# Reading the interface between a minibinder and a STAS/SEC14 protein

The starting design is a 91-residue minibinder that rests its second and fourth helices against a STAS/SEC14 domain-containing protein from Pontibacter.

Target sequence: MLLHKDGLIELNYDVKWDVLSVRWPDLNGITISELEFSFAKLIDTLRHYDIKNMLIDTTASKVSEITQEQHLSLLIRFVKLVMTTRLQKLARIETADAGRENVVDIAAEEAINRLGIQFDFRNFSDEVSALEWLKQA

Starting binder: GDDAFRAAIARFRNLLENYDFDEIPDLIPHFGRKFKGPDRGEAIAFLERAKEELLRYFEEQAGSGRYPELQEKKDEFLAILDIYAEKLEAQ

The two are predicted to dock like this:
Amino acid sequence: MLLHKDGLIELNYDVKWDVLSVRWPDLNGITISELEFSFAKLIDTLRHYDIKNMLIDTTASKVSEITQEQHLSLLIRFVKLVMTTRLQKLARIETADAGRENVVDIAAEEAINRLGIQFDFRNFSDEVSALEWLKQA
Amino acid sequence: GDDAFRAAIARFRNLLENYDFDEIPDLIPHFGRKFKGPDRGEAIAFLERAKEELLRYFEEQAGSGRYPELQEKKDEFLAILDIYAEKLEAQ
Repeated sequence: MLLHKDGLIELNYDVKWDVLSVRWPDLNGITISELEFSFAKLIDTLRHYDIKNMLIDTTASKVSEITQEQHLSLLIRFVKLVMTTRLQKLARIETADAGRENVVDIAAEEAINRLGIQFDFRNFSDEVSALEWLKQA
Repeated sequence: GDDAFRAAIARFRNLLENYDFDEIPDLIPHFGRKFKGPDRGEAIAFLERAKEELLRYFEEQAGSGRYPELQEKKDEFLAILDIYAEKLEAQ
């Protein structure tokens, strides 16, 4: 069921499996204000429906027009927001060439580990495997 | 038991009457979790009763000049109540 859609994100909820599926935004050309609004809607959705599982689809996301520092700051900000929810599992579907994000992803993982997240995070190459993992008790 | 249930409904009603709308979306899952227990019966009963209070409140507001501004809040709170109840039934 569609819970929210704006110019940046689309939120679909599977009530049976308690999975929120998120189409991750294209990061090129966005403002911080636009992104903060969409992230607030995402976090409100996680809280208001007490959602435990999230699937983030980054397959169409573009980051070529933002700096590595901007991208890292964004990822850290997002994770800090997710930590305020009761989320238990976060699955990310990587792009086909996930190596292009490698430096920022490594730095983000190091920073996230220092934050002491309470949810389980895993990367996947495909949606089927990600959903299978999210549906485990 | 019954006293905690009545207090939760009174809290929900009071928030509506005082226009403390920012607290209502988080209150719904909070009490849904509090009343879940070994079975889901009390949590579902809370959600049904909270929905009755919500509909009564917004029906009373329908004659006011503020109703168009309140419609989005009504729709938001109904969605949370209905979806959370469906989630509990699916467990």

Binder helix 4 lies across target M1, Y13, V15, H48 and Y49, with its K87 forming a salt bridge to target D18. Helix 2 meets target H48, D50 and R86. All structures here are computed, and each substitution's effect is inferred from a prediction of the interface rather than measured.

## 1. I83N and A90Q

Binder I83 nestles against target M1, Y13 and Y49, while binder A90 grazes K16. What happens when both become polar amides?

The mutant ranks far lower than the start and cannot be placed reliably on the target. Asparagine probably suits that hydrophobic patch poorly, though A90Q may contribute.

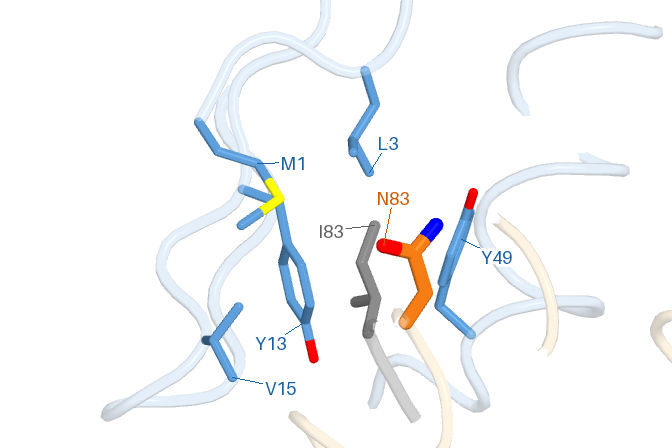
I83N overlaid on the earlier pose, with the old side chain gray, the new one orange and target M1, L3, Y13, V15 and Y49 blue. Throughout, dashed lines are the polar contacts of just the one model drawn; the text goes by what most predictions agree on, which may be fewer bonds.

## 2. Y84R

Can arginine replace binder Y84, which leans on target Y49 and D50?

The substitution is predicted to destabilize the complex greatly. No dependable arrangement emerges, suggesting that a flexible, charged chain is a poor substitute for the ring, even near an aspartate.

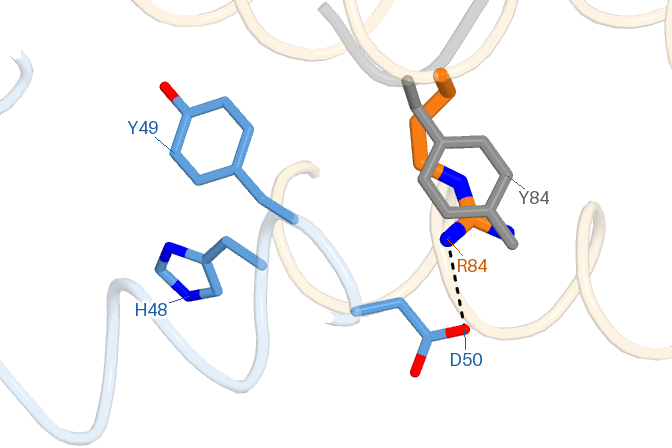
Y84R beside target H48, Y49 and D50.

## 3. Y84H and E86L

What if binder Y84, against target Y49 and D50, becomes histidine while binder E86, against target V15, becomes leucine?

This pair ranks higher and is carried forward. H84 keeps a ring against target Y49 and hydrogen-bonds to the H48 backbone, while L86 only brushes target M1 and V15. Binder K87 gains a hydrogen bond to target Y13 and contact with V15. The new hydrogen bonds may explain the gain, but neither substitution can be credited alone.

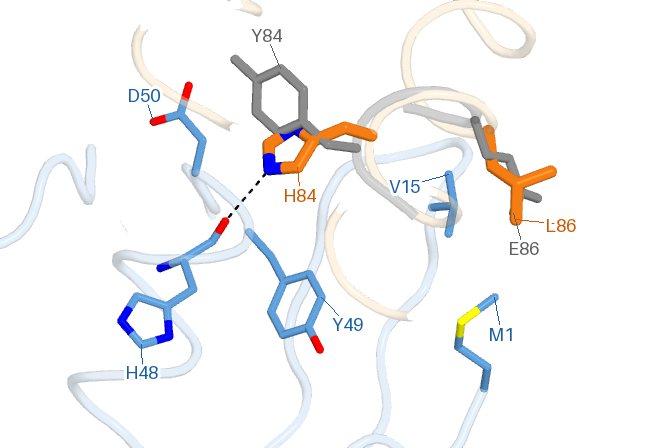
Y84H and E86L with target M1, V15, H48, Y49 and D50.

## 4. I83V

Binder I83 touches target M1, Y13 and Y49. How does valine, one carbon smaller, compare?

It is predicted to stabilize the complex and joins the best design so far. V83 touches the same residues, so the contacts do not explain the gain; perhaps the smaller branched group fits more comfortably.

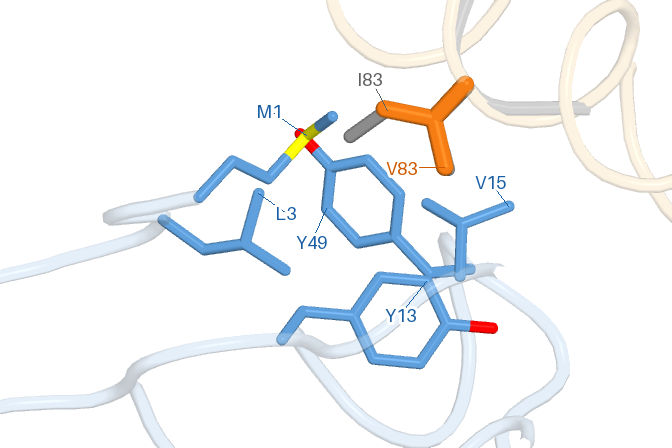
I83V among target M1, L3, Y13, V15 and Y49.

## 5. P29V

What does valine do in place of binder P29, which rests on target H48?

The mutant ranks lower, although V29 keeps that contact and also reaches target D50. Proline's compact ring or constrained backbone may matter more than extra contact.

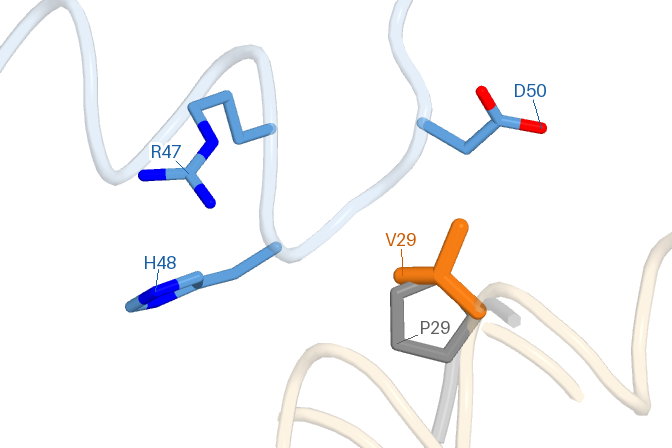
P29V near target R47, H48 and D50.

## 6. P29Q and K87W

Binder P29 meets target H48. Binder K87 pairs with target D18, touches V15, and hydrogen-bonds to Y13 and the backbone of Y49 and D50. How do glutamine and tryptophan fare?

They rank far lower, with no trustworthy placement. Tryptophan cannot reproduce lysine's charge and multiple hydrogen bonds, a likely cause, though losing the proline may also hurt.

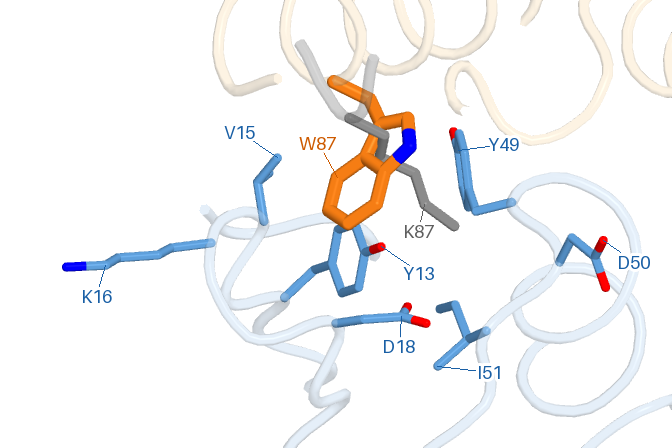
K87W with nearby target residues, including Y13, D18, Y49 and D50.

## 7. D26S and V83H

Binder D26 forms a salt bridge with target R47, and binder V83 sits against M1, Y13 and Y49. What follows from serine and histidine here?

A large destabilization is predicted, and the binder's position becomes uncertain. Histidine may be too large and polar for position 83, but its effect is not separated from that of D26S.

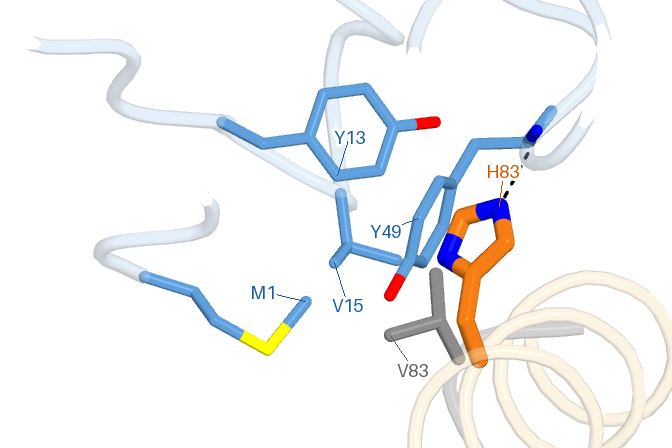
V83H among target M1, Y13, V15 and Y49.

## 8. R33A and L86F

Binder R33 pairs with target D50 and lies against the like-charged R86, while binder L86 skims target M1 and V15. What if the first shrinks and the second grows?

The mutant ranks far lower. A33 loses the salt bridge, and F86 meets target V15 and K16. Despite some gains elsewhere, binder V83, H84 and K87 lose packing against target M1, Y49 and Y13, respectively. Either the missing charge pair or a disturbed helix 4 could be responsible.

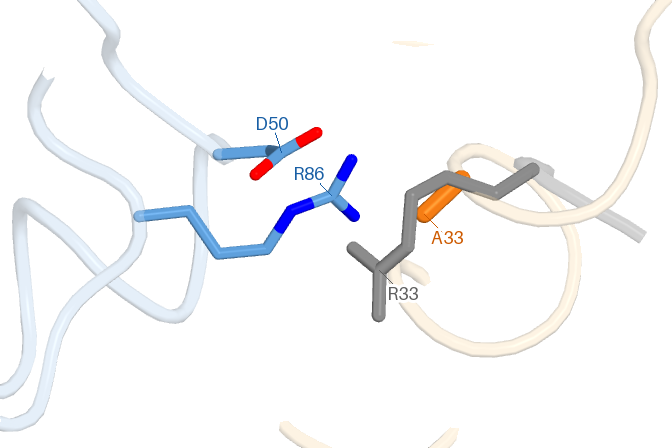
R33A opposite target D50 and R86.

## 9. D26M

How does methionine serve in place of binder D26, the salt-bridge partner of target R47?

It is predicted to destabilize the complex. M26 still lies against R47, but this nonpolar contact apparently does not replace what aspartate provides.

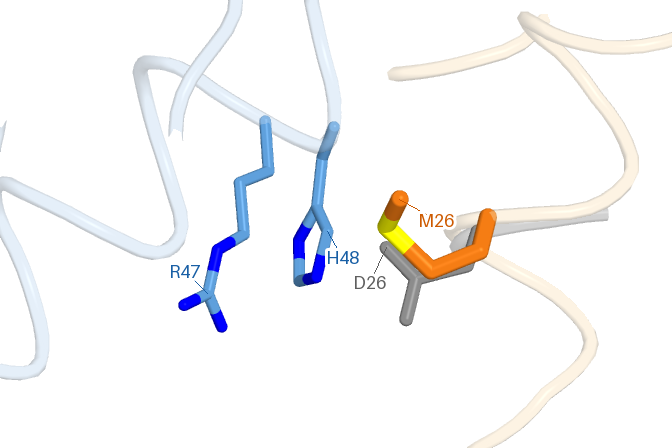
D26M beside target R47 and H48.

## 10. P25A and D26H

Binder P25 rests on target H48, next to the bridge from binder D26 to target R47. What do alanine and histidine do here?

Together they rank far lower. A25 still touches H48, but H26 finds no lasting partner, and binder K87 loses packing against target Y13. Changing this part of helix 2 may shift how the whole binder sits.

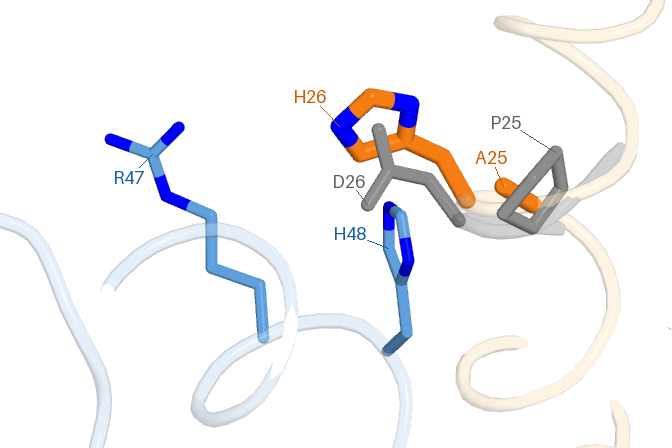
P25A and D26H with target R47 and H48.

## 11. D26P

What if proline replaces binder D26, which pairs with target R47?

The ranking is essentially unchanged, and D26 stays. P26 leans on target H48 instead, so the salt bridge appears dispensable when the replacement offers a suitable shape or contact.

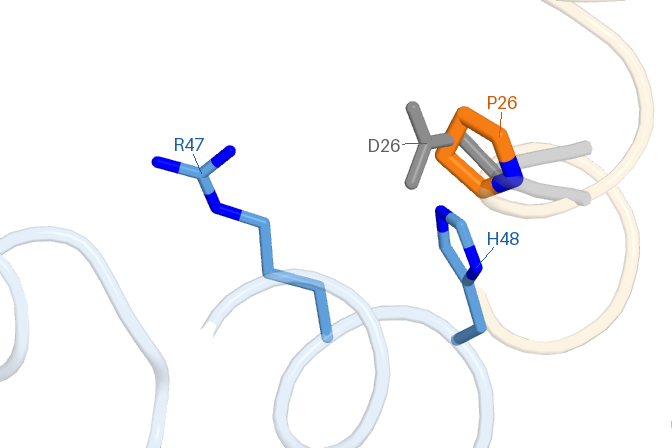
D26P near target R47 and H48.

## 12. A79R and A90L

Binder A79 just reaches target Y49, and binder A90 grazes V15 and K16. What comes of lengthening both?

The pair is predicted to stabilize the complex, and both substitutions are kept. R79 lies against target Y49, L90 covers V15 and K16, and binder V83 and L86 also settle onto V15. Fuller packing along helix 4 probably helps, though each substitution's share is unknown.

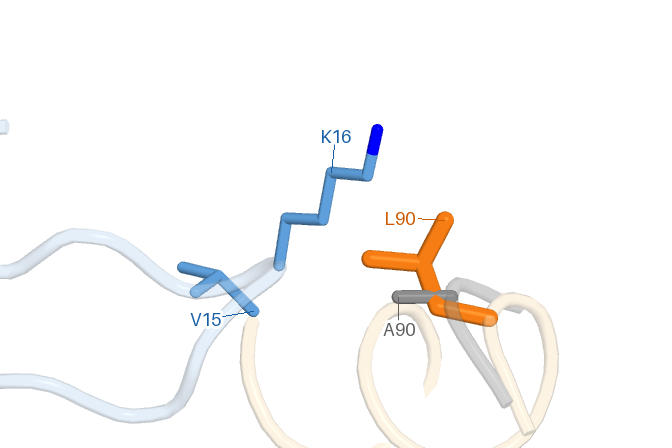
A90L beside target V15 and K16.

## 13. R33E and R79Q

Binder R33 bridges to target D50 close to target R86, and binder R79 touches Y49. How do glutamate and glutamine compare with these arginines?

The mutant ranks far lower, even though E33 forms a salt bridge with target R86 and Q79 hydrogen-bonds to Y49. Placing a negative charge near target D50, or losing arginine's packing against Y49, may outweigh those bonds.

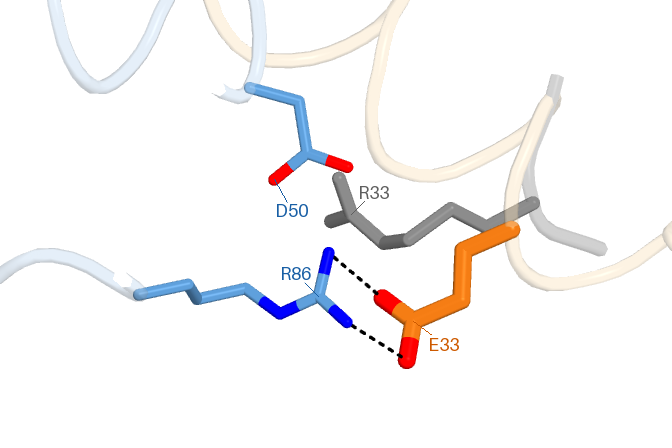
R33E opposite target D50 and R86.

## 14. R79W and L86F

What happens when aromatic rings replace binder R79, on target Y49, and binder L86, on target V15?

They are predicted to destabilize the complex severely. W79 reaches target M1 and Y49, and F86 keeps V15, but binder V83 loses M1 and Y13 and binder L90 loses V15. One or both rings may prop helix 4 away from the surface.

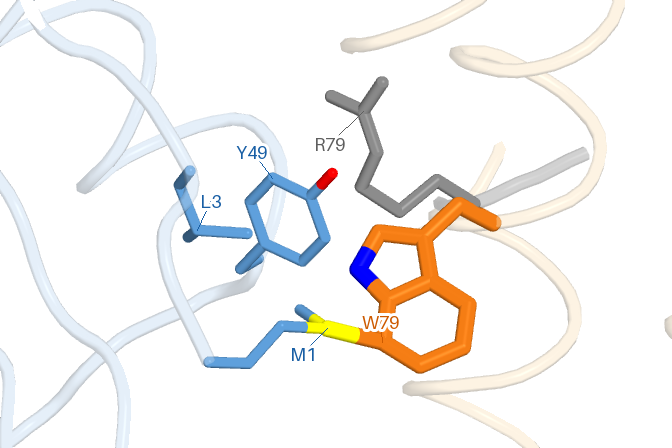
R79W with target M1, L3 and Y49.

## 15. D26M and I44L

Binder D26 pairs with target R47, while I44 in binder helix 3 has no consistent target contact. How do methionine and leucine perform together?

They rank about level with the best design so far and are not adopted. M26 touches target R47 and H48, and L44 stays off the interface. Since D26M alone ranked lower in an earlier design, I44L or the intervening substitutions may compensate.

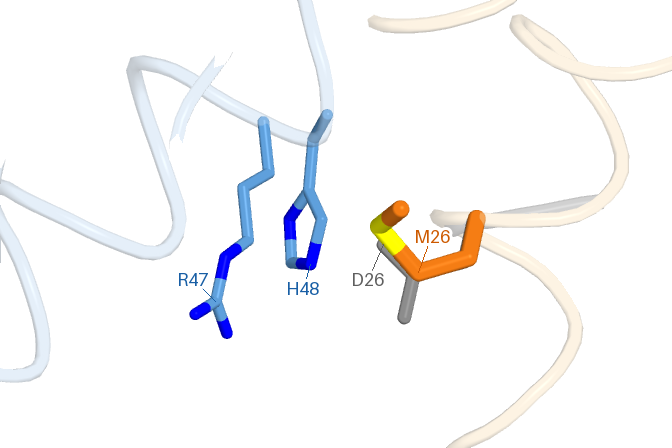
D26M next to target R47 and H48.

## 16. D26M and L54F

What if binder D26, the partner of target R47, becomes methionine alongside a change at L54, a helix 3 residue outside the interface?

This mutant ranks far lower. M26 touches R47, and F54 makes no persistent target contact. The contacts do not explain so large a drop, but phenylalanine might disturb the binder's own packing.

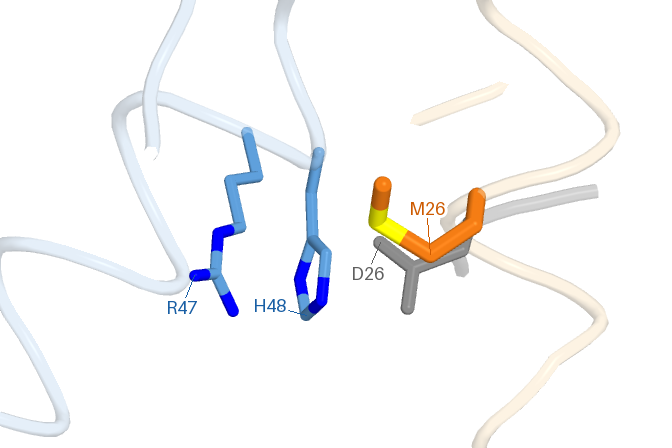
D26M with target R47 and H48.

## 17. F12I and G32V

Neither F12 in binder helix 1 nor G32 in helix 2 touches the target consistently. What do isoleucine and valine change?

The mutant ranks higher, and both substitutions are kept. Neither new residue engages the target steadily, so the benefit is presumably indirect, perhaps through the binder's internal packing.

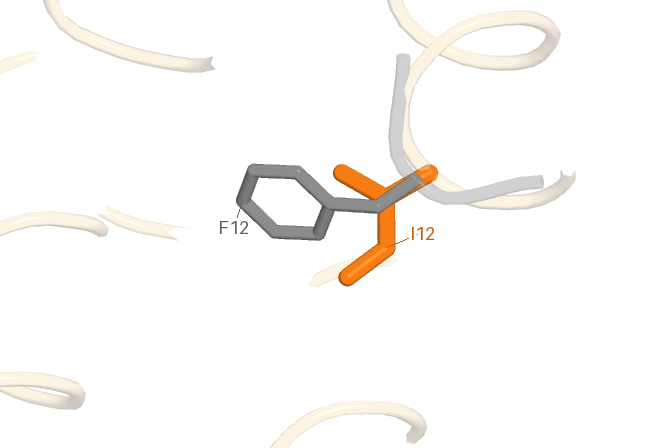
F12I, with no target residue near enough to be drawn.

## What this target wants from a binder

The best design overall carries F12I, G32V, A79R, I83V, Y84H, E86L and A90L. It ranks far higher than the start, and its interface is predicted with confidence.

Final binder: GDDAFRAAIARIRNLLENYDFDEIPDLIPHFVRKFKGPDRGEAIAFLERAKEELLRYFEEQAGSGRYPELQEKKDEFLRILDVHALKLELQ

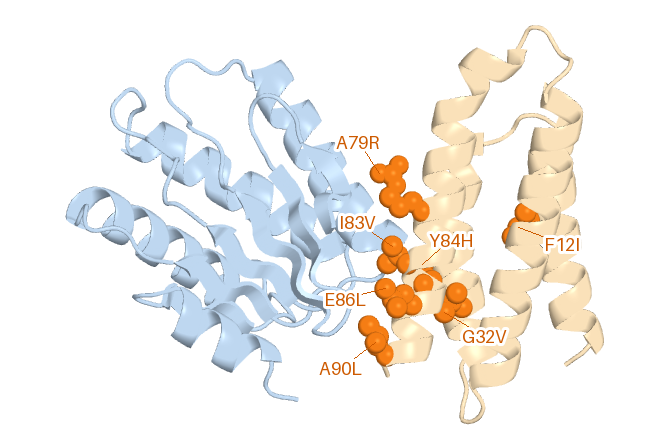
The final complex, with the target pale blue, the binder pale orange and side chains that differ from the start as orange spheres.

The predictions favor a closely seated helix 4. Binder position 83 suits a small hydrophobic residue against target M1, Y13 and Y49, with binder I80 resting on H48 and Y49. The favored designs have histidine at 84, bonded to the target H48 backbone, and lysine at 87, linking target D18, Y13 and nearby backbone. They also place arginine at 79 against target Y49 and leucines at 86 and 90 over V15, although these, like H84, arrived in pairs of substitutions.

On helix 2, the predictions favor keeping prolines at 25 and 29 against target H48 and arginine at 33 beside target D50. Position 26 accepts aspartate or proline, and residues outside the interface can matter too.

The lower-ranked mutants, many of them double substitutions, argue against polar residues at binder position 83, arginine at 84, bulky aromatics at 79, 86 or 87, and loss of the positive charge at 33. An added contact is no assurance of a better prediction, especially when existing ones are displaced.